# Sequential side-chain edits in a minibinder against a bacterial NUDIX hydrolase

The target is a NUDIX hydrolase from Bacilli, a member of a family that typically cleaves nucleoside diphosphates linked to other groups. The binder is a 64-residue minibinder. All structures and outcomes here are computed, not measured: they come from a model's assessment of the interface.

Target sequence: MSVYATHFGVYGVHFRARKLLCIHKNTGPYKNRFDLPGGSQKQSESLIDTLKREVMEETGYSVINYAKVRCYDAFVKRNDKTVHHVFVLYDMEVGQRKELHLELENEENDSLGCSLVDLHDLTKDNASPVILKLLQEIKNEFADSVLNASSYENWVVKEK

Starting binder sequence: MKSYDRYLLHIEYEVDGEPRSHIIYFENDPNDKDDAYDEIKAVAEVFKKHYGKDVTIKIEKLEN

Here is the predicted structure of the unmutated complex.
């Protein structure tokens, strides 16, 4: 029996000093990989509402500008499960990182934290399909093929 | 504030004979009326590309 699910998410692209703002996933099929800050809509959220909320929750940055909306997708297959991941990207600018007295407390979320990562350090082994599509877009390789869905036939959920 | 136009994008298709549907909410920024159109178009094109004429896509403008 095959299982099929569609996941729709909204993600932000921010560069600082030629490094990409990433989060590190601690759950889900992209566990132990870098991903973009973002996630799924909540009820009554616009795409921009979702972007602002997820970026603040995962990184502590406020989104102060956004542009260049585009949507891509990937098919991620593991065993008898197929996930069709549809993801919207925005280029974004962020404000100062929120510094709160609560930063001394552990707060659980879907990530291991955020970091700025050099693009050369992002690989098929350590990055999510979302980031890998972004890398394809940046290289401008196969311009028509950037719009094609990425396909991952034997996806491995990393344990470390 | 009640100046925003609001939309639902309805997407319906089948996978292996099982119906699937999604409803995605959009708002039109009063200062940039093209944002919602660009967002709707970007998302709709992904589903059209994969499902072709087997996908039904409808845009519903919300009242108020």

## The site and the starting interface

The target offers a largely strand-built surface. Y4, T6 and F8 lie on one strand, Y66 and R70 to F75 on strand residues further along, and H84 to Y90 on another. Around these sit a polar loop (Q41 to S46), a short helical stretch (L47 to D49) and L147 near the C-terminus.

The binder meets this surface with two strands and a helix. On its strands, V15 and R20 contact target Y4, H22 contacts T6, I24 contacts F8, and F26 covers L47. The backbone of Y25 hydrogen-bonds to Q41. On its helix, V43, V46, F47 and H50 form an apolar and aromatic face against F8, C71, V86 and F75, while E39 hydrogen-bonds to Y90.

Each mutant below is compared with the incumbent, meaning the best design so far.

## D29L and A42I

In the presence of D29L and A42I, binding to the target appears greatly diminished in the model. The incumbent stays. Loop residue D29 has no steady target contact, and neither does L29. On the helix, A42 touches R70, and I42 extends to V69 and C71. The pose shifts, however, and Y25 loses E45 while V46 loses Y72. The bulkier I42 may disturb the docking, but the pair cannot be separated.

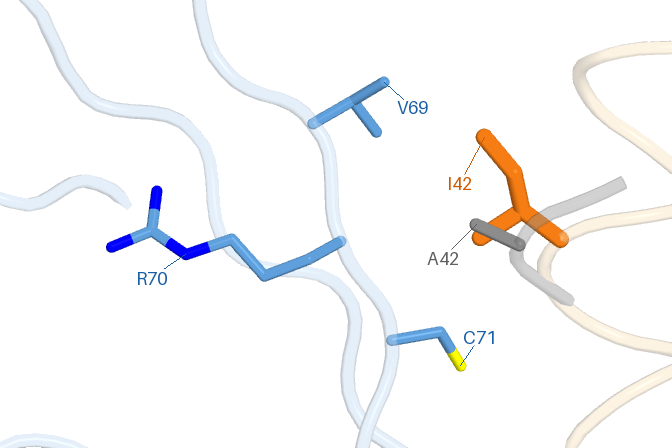
Close-up of A42I, with the old side chain in gray, the new one in orange and target residues V69, R70 and C71 in blue. Dashes in these pictures mark polar contacts in a single prediction; a bond that most other predictions lack is treated as absent in the text.

## V46P and K49W

It is the V46P, K49W variant whose binding to the target is assessed here, and that binding is predicted to be far weaker than the incumbent's. Both edits are dropped. Helix residue V46 fits against C71, Y72, D73 and V86; K49 hydrogen-bonds to the backbone of L147 and to N148. The mutant has no reliable predicted pose, so its new contacts cannot be read. Proline tends to disrupt helices, and tryptophan lacks lysine's charge; either could contribute.

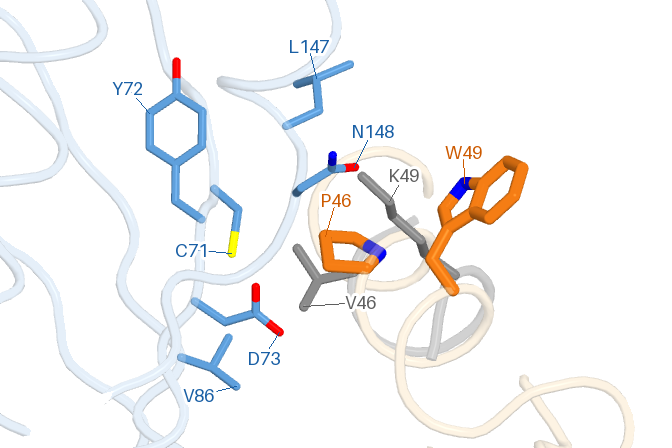
Close-up of V46P and K49W near target residues C71, Y72, D73, V86, L147 and N148.

## E27R

Versus the incumbent, the E27R variant is probably an equally good binder, so E27 is kept. This strand residue rests on S46, with its negative charge close to that of target D49. R27 keeps the S46 contact and turns the unfavorable pairing into a salt bridge with D49. That is sensible chemistry, yet the model predicts no clear gain, perhaps because the position is exposed to water.

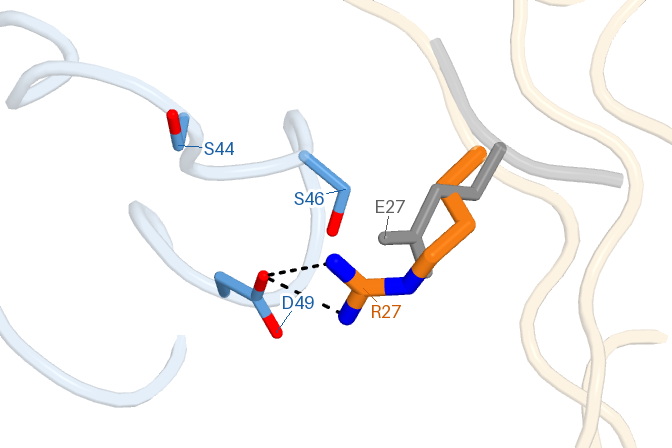
Close-up of E27R beside target residues S44, S46 and D49.

## Y13Q

Against the incumbent, the Y13Q variant ties on predicted affinity, and Y13 is retained. Y13, on the first strand, hydrogen-bonds to target T6. Q13 is also polar but makes only marginal contact with T6. The hydrogen bond therefore seems to contribute little to the predicted binding.

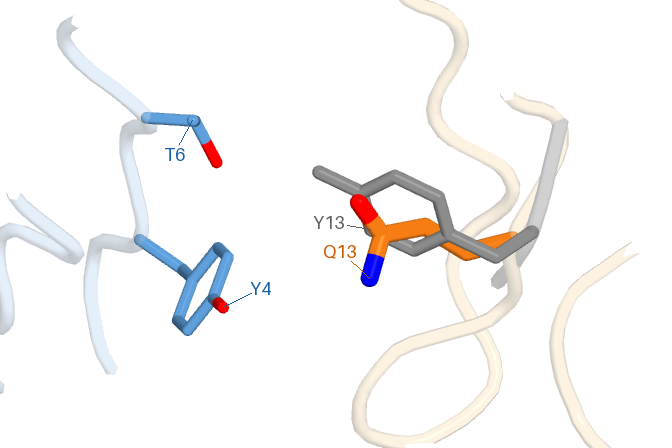
Close-up of Y13Q with target residues Y4 and T6.

## D35M and E39L

With D35M and E39L, the binder likely ranks below the incumbent, which is unchanged. Both residues are on the helix. D35 has only a slight contact with Y66, whereas M35 lies against V69. E39 contacts L47, V69 and Y90 and hydrogen-bonds to Y90; L39 keeps L47 and V69 and adds V88, but cannot make that hydrogen bond. Contacts from R20, A42 and V46 also thin out. Losing the polar link to Y90 may matter, though the edits are not isolated.

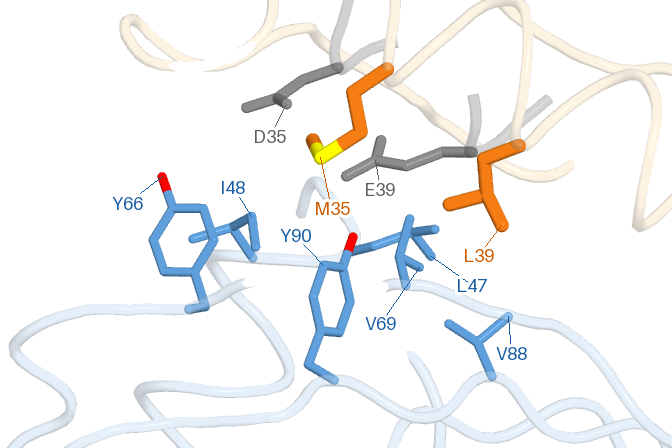
Close-up of D35M and E39L around target residues L47, I48, Y66, V69, V88 and Y90.

## Y13R and E39M

Per the model, Y13R with E39M probably impairs recognition of the target severely. Neither edit is carried forward. Y13 supplies the hydrogen bond to T6, and E39 the one to Y90. The prediction gives no dependable pose for R13 or M39. Methionine, like leucine, cannot replace glutamate's hydrogen bond, but the arginine's share of the loss is unknown.

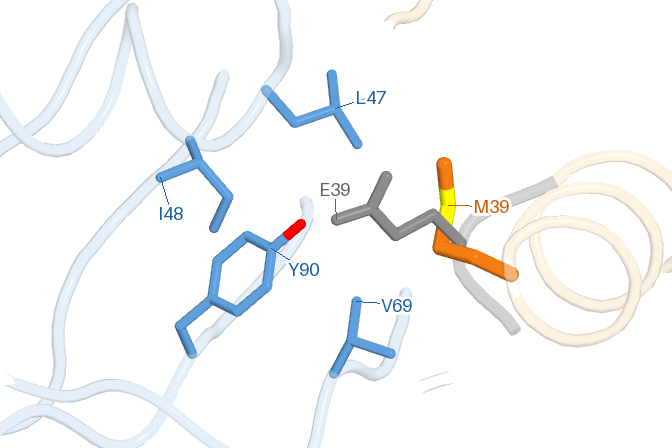
Close-up of E39M near target residues L47, I48, V69 and Y90.

## F26M and H50L

In the presence of F26M and H50L, binding to the target appears greatly diminished, again by prediction. The incumbent stands. F26, on the second strand, covers L47; H50, late in the helix, lies against F75. Both edits replace an aromatic ring with a flexible or branched aliphatic chain. The mutant's pose is too uncertain to show what replaces the old contacts, or which edit costs more.

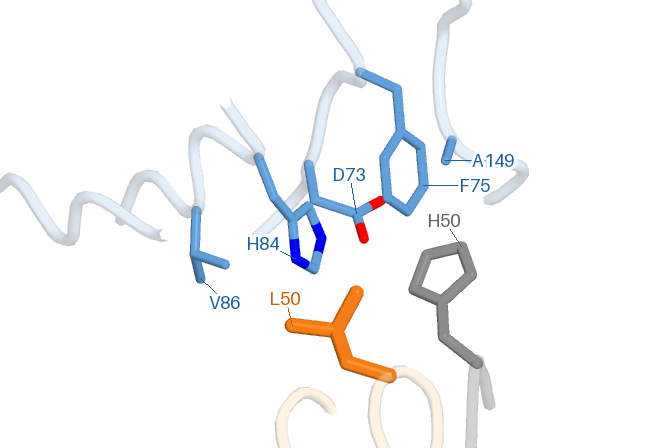
Close-up of H50L with target residues D73, F75, H84, V86 and A149.

## K49R

It is the K49R variant whose binding to the target is assessed here, and that binding is predicted to be stronger than the incumbent's. R49 is carried forward. On the helix, K49 hydrogen-bonds to the L147 backbone and to N148. R49 keeps the first bond, gives up N148 and gains side-chain packing on L147. The edit preserves positive charge, and arginine's larger head group may cover L147 better.

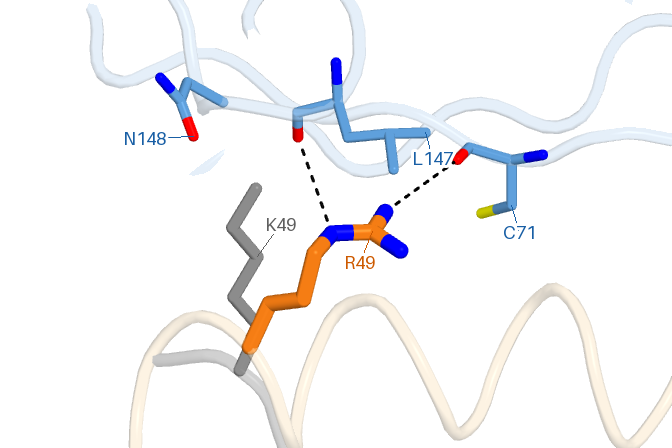
Close-up of K49R beside target residues C71, L147 and N148.

## V15F

Versus the incumbent, the V15F variant is probably the weaker binder, so V15 remains. V15, on the first strand, packs against target Y4, and so does F15. Around it, H22 gains a hydrogen bond to T6, but R20 loses its bond to the Y4 backbone and E39 loses V69. The larger ring may crowd its neighbors without adding a new contact of its own.

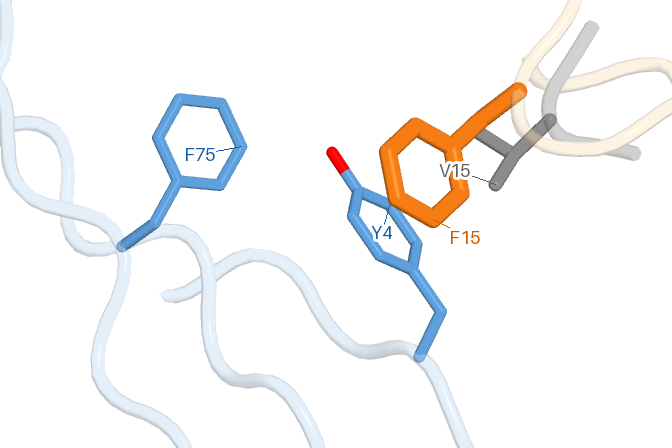
Close-up of V15F against target residues Y4 and F75.

## F26M and E27S

Against the incumbent, the F26M, E27S variant loses on predicted affinity. Both strand residues revert. F26 covers L47, while M26 only grazes S46 and L47. E27 rests on S46 near the like-charged D49; S27 removes the repulsion but is too short to hold more than a faint contact with S46. The lost aromatic surface over L47 is a plausible cause, though the pair is tested together.

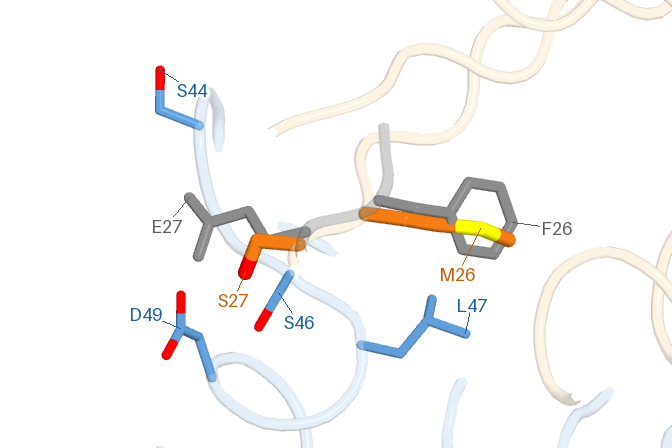
Close-up of F26M and E27S near target residues S44, S46, L47 and D49.

## E27R and D35E

With E27R and D35E, the binder likely ranks above the incumbent. Both edits are carried forward, joining R49. R27 forms a salt bridge with D49, hydrogen-bonds to the S44 backbone and keeps S46. D35 has no steady contact, but the longer E35 reaches Y66 and hydrogen-bonds to it. These gains outweigh lost contacts from Y13, E39 and V46. E27R alone was level in the earlier background, so D35E or the combination may matter more.

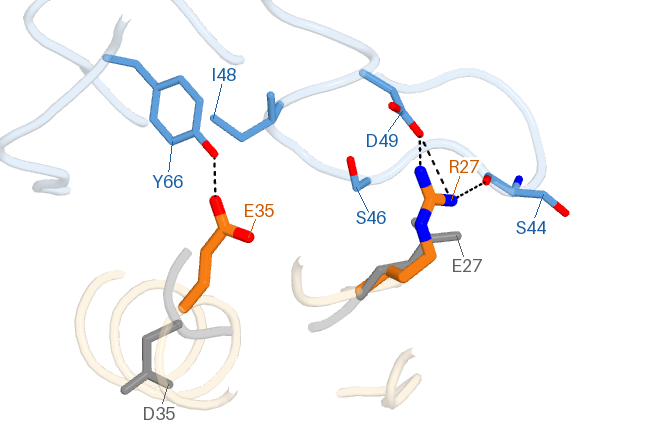
Close-up of E27R and D35E with target residues S44, S46, I48, D49 and Y66.

## E39V

Per the model, E39V probably impairs recognition of the target by a large margin. E39 stays. The glutamate contacts L47 and Y90 and hydrogen-bonds to Y90; V39 retains only L47. E35 switches its hydrogen bond from Y66 to Y90, and V43 gains C71, but neither change rescues the mutant. With a single edit, the loss points to the value of a polar, charged side chain here.

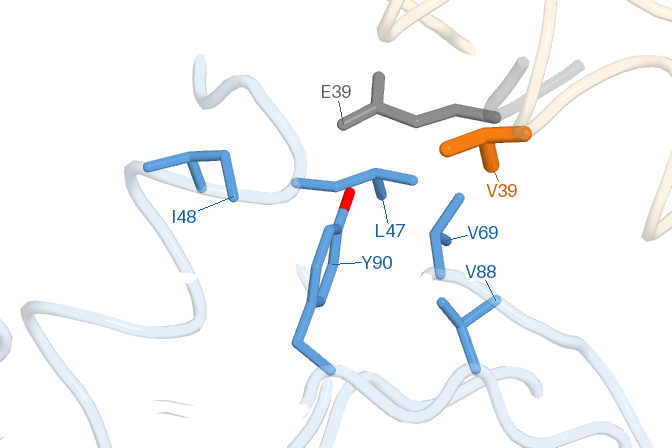
Close-up of E39V around target residues L47, I48, V69, V88 and Y90.

## V43L

In the presence of V43L, binding to the target appears greatly diminished in the prediction, and V43 is kept. V43, in the middle of the helix, packs on F8. L43 does the same and adds C71, so the contacts do not explain the drop. Leucine's extra bulk may fit poorly, but that is only a guess.

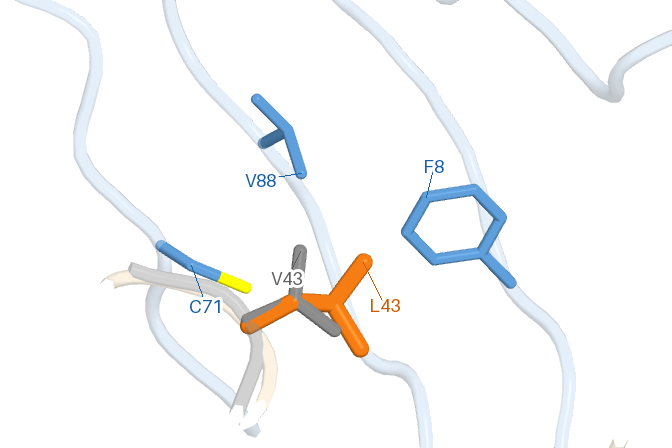
Close-up of V43L beside target residues F8, C71 and V88.

## E39F

It is the E39F variant whose binding to the target is assessed here, and that binding is predicted to be far weaker than the incumbent's. E39 is retained. The glutamate's packing on L47 and Y90 and its hydrogen bond to Y90 are the contacts at stake. No trustworthy pose emerges for F39. Phenylalanine is larger and cannot hydrogen-bond through its side chain, which fits the fall seen with valine.

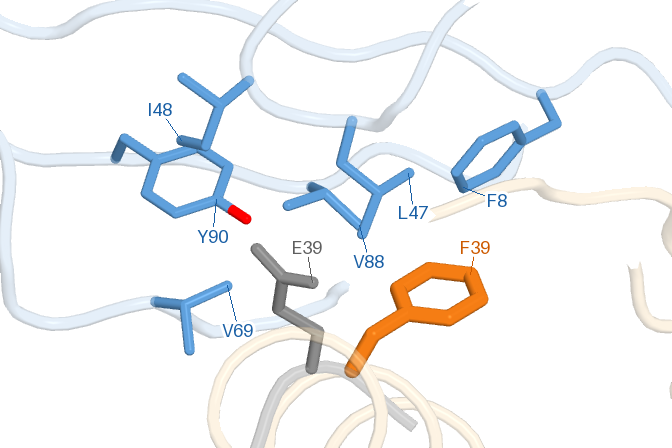
Close-up of E39F near target residues F8, L47, I48, V69, V88 and Y90.

## R20Y and A42P

Versus the incumbent, the R20Y, A42P variant is probably an equally good binder, and neither edit is adopted. On the strand, Y20 preserves R20's packing on target Y4 and the hydrogen bond to its backbone. On the helix, P42 still touches R70. Y13, V43 and V46 each gain a contact, without a clear predicted benefit. The unchanged main contacts fit the level result.

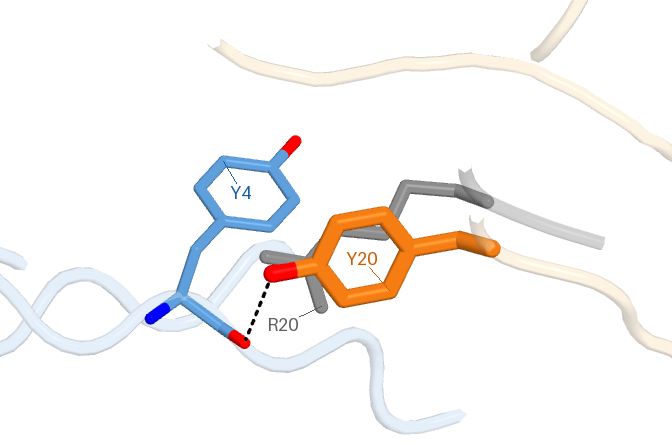
Close-up of R20Y with target residue Y4.

## R27W

Against the incumbent, the R27W variant loses heavily on predicted affinity, so R27 remains. R27 pairs with D49, hydrogen-bonds to the S44 backbone and packs on S46. W27 touches S44 and S46 but cannot form the salt bridge. Y13 and Y25 gain contacts that do not compensate. Since E27 also lacked the salt bridge yet matched R27 earlier, the bulky, uncharged ring itself may suit this polar edge badly.

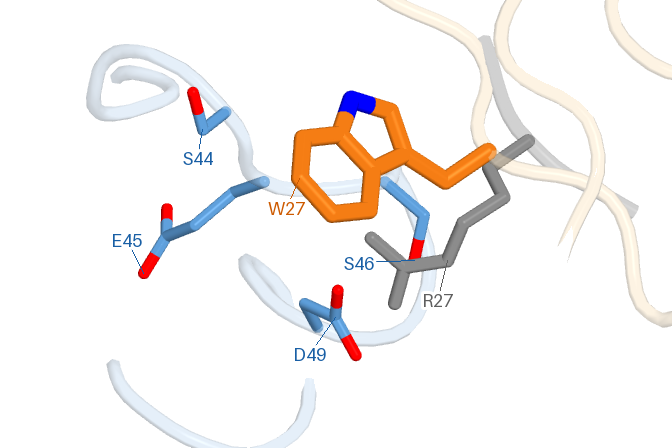
Close-up of R27W beside target residues S44, E45, S46 and D49.

## F47I

With F47I, the binder likely ranks far below the incumbent, which keeps F47. This helix residue packs its ring on V86. Isoleucine is also apolar but is smaller and not aromatic. The model offers no firm pose for I47, so the new contacts are unknown; lost ring surface is a reasonable inference.

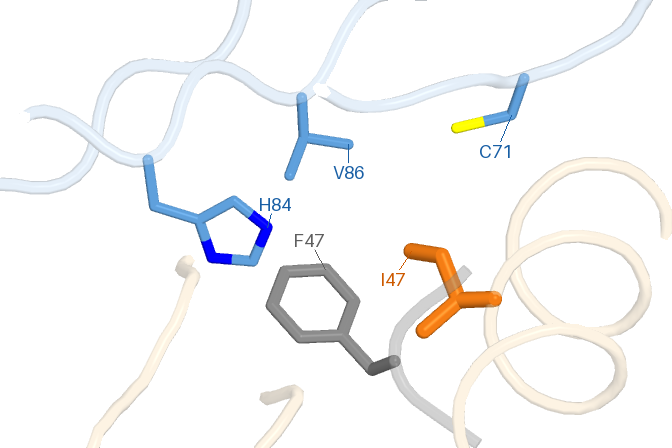
Close-up of F47I near target residues C71, H84 and V86.

## R20Y and A42L

Per the model, R20Y with A42L probably leaves recognition of the target intact, no better and no worse. The incumbent is unchanged. Y20 still packs on target Y4 but loses the backbone hydrogen bond. L42 exchanges R70 for V69, an apolar partner. Y13, V46 and F47 gain contacts, while E39 loses packing on Y90. Gains and losses may simply offset each other.

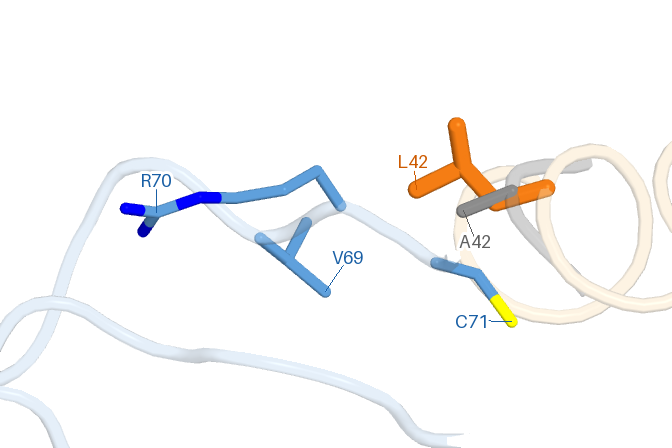
Close-up of A42L, from the mutant that also carries R20Y, with target residues V69, R70 and C71.

## A42L and Y51F

In the presence of A42L and Y51F, binding to the target appears enhanced, according to the model. Both helix edits are carried forward. L42 again leaves R70 for V69. Y51 hydrogen-bonds to target Y4; F51 lacks the hydroxyl and only skims Y4 and H84. Meanwhile Y13 regains T6, V46 regains V86 and F47 reaches H84. Better apolar cover may outweigh the lost hydrogen bond, but neither edit is isolated.

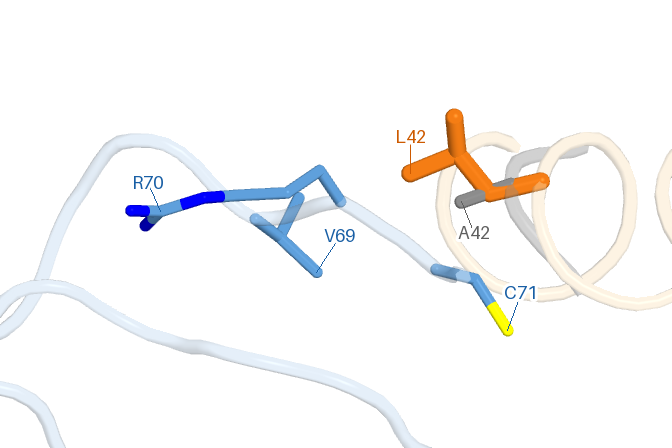
Close-up of A42L, from the mutant that also carries Y51F, with target residues V69, R70 and C71.

## The final design

The last incumbent is the overall best. It carries E27R, D35E, A42L, K49R and Y51F, and is predicted to bind far better than the starting design.

Final binder sequence: MKSYDRYLLHIEYEVDGEPRSHIIYFRNDPNDKDEAYDEIKLVAEVFKRHFGKDVTIKIEKLEN

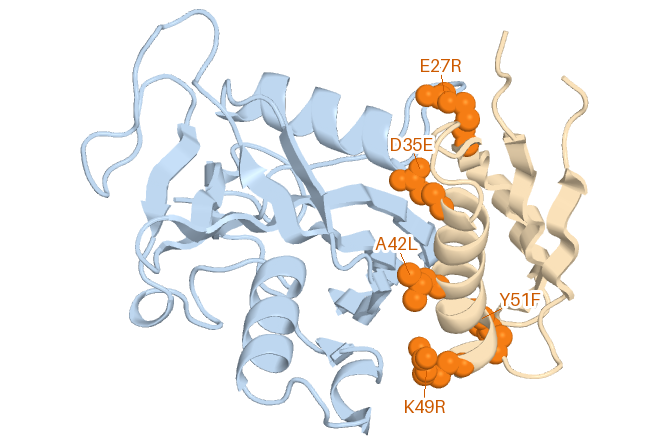
The whole final complex, with the target in pale blue, the binder in pale orange and the side chains that differ from the start as orange spheres.

## What this target wants from a binder

The predictions favor an apolar helix face set against the target's strands. V43 is best left as valine against F8, since leucine falls sharply. F47 is best kept aromatic against H84 and V86. V46 fills the space by C71, Y72, D73 and V86; proline there failed only alongside K49W, so its own cost is unproven. At position 42, leucine against V69 appears in the best design, but it also tied in another pair.

Polar groups are favored where the target offers partners. E39 should keep its hydrogen bond to Y90: valine and phenylalanine each fail badly alone, and leucine and methionine fail in pairs. Arginine at 49 suits L147. Arginine at 27 suits D49 and S44, although glutamate was level with it in the first background; tryptophan is to be avoided. Glutamate at 35 can reach Y66, with its benefit seen only alongside E27R.

On the strands, the predictions favor valine over phenylalanine at 15. They also favor caution in replacing F26 over L47 or H50 by F75, as every mutant with those edits fell, though always in pairs. Positions 13 and 20 look more tolerant: Y13Q tied, as did both pairs containing R20Y. More contacts alone do not guarantee a better prediction; the fit and character of each side chain matter too.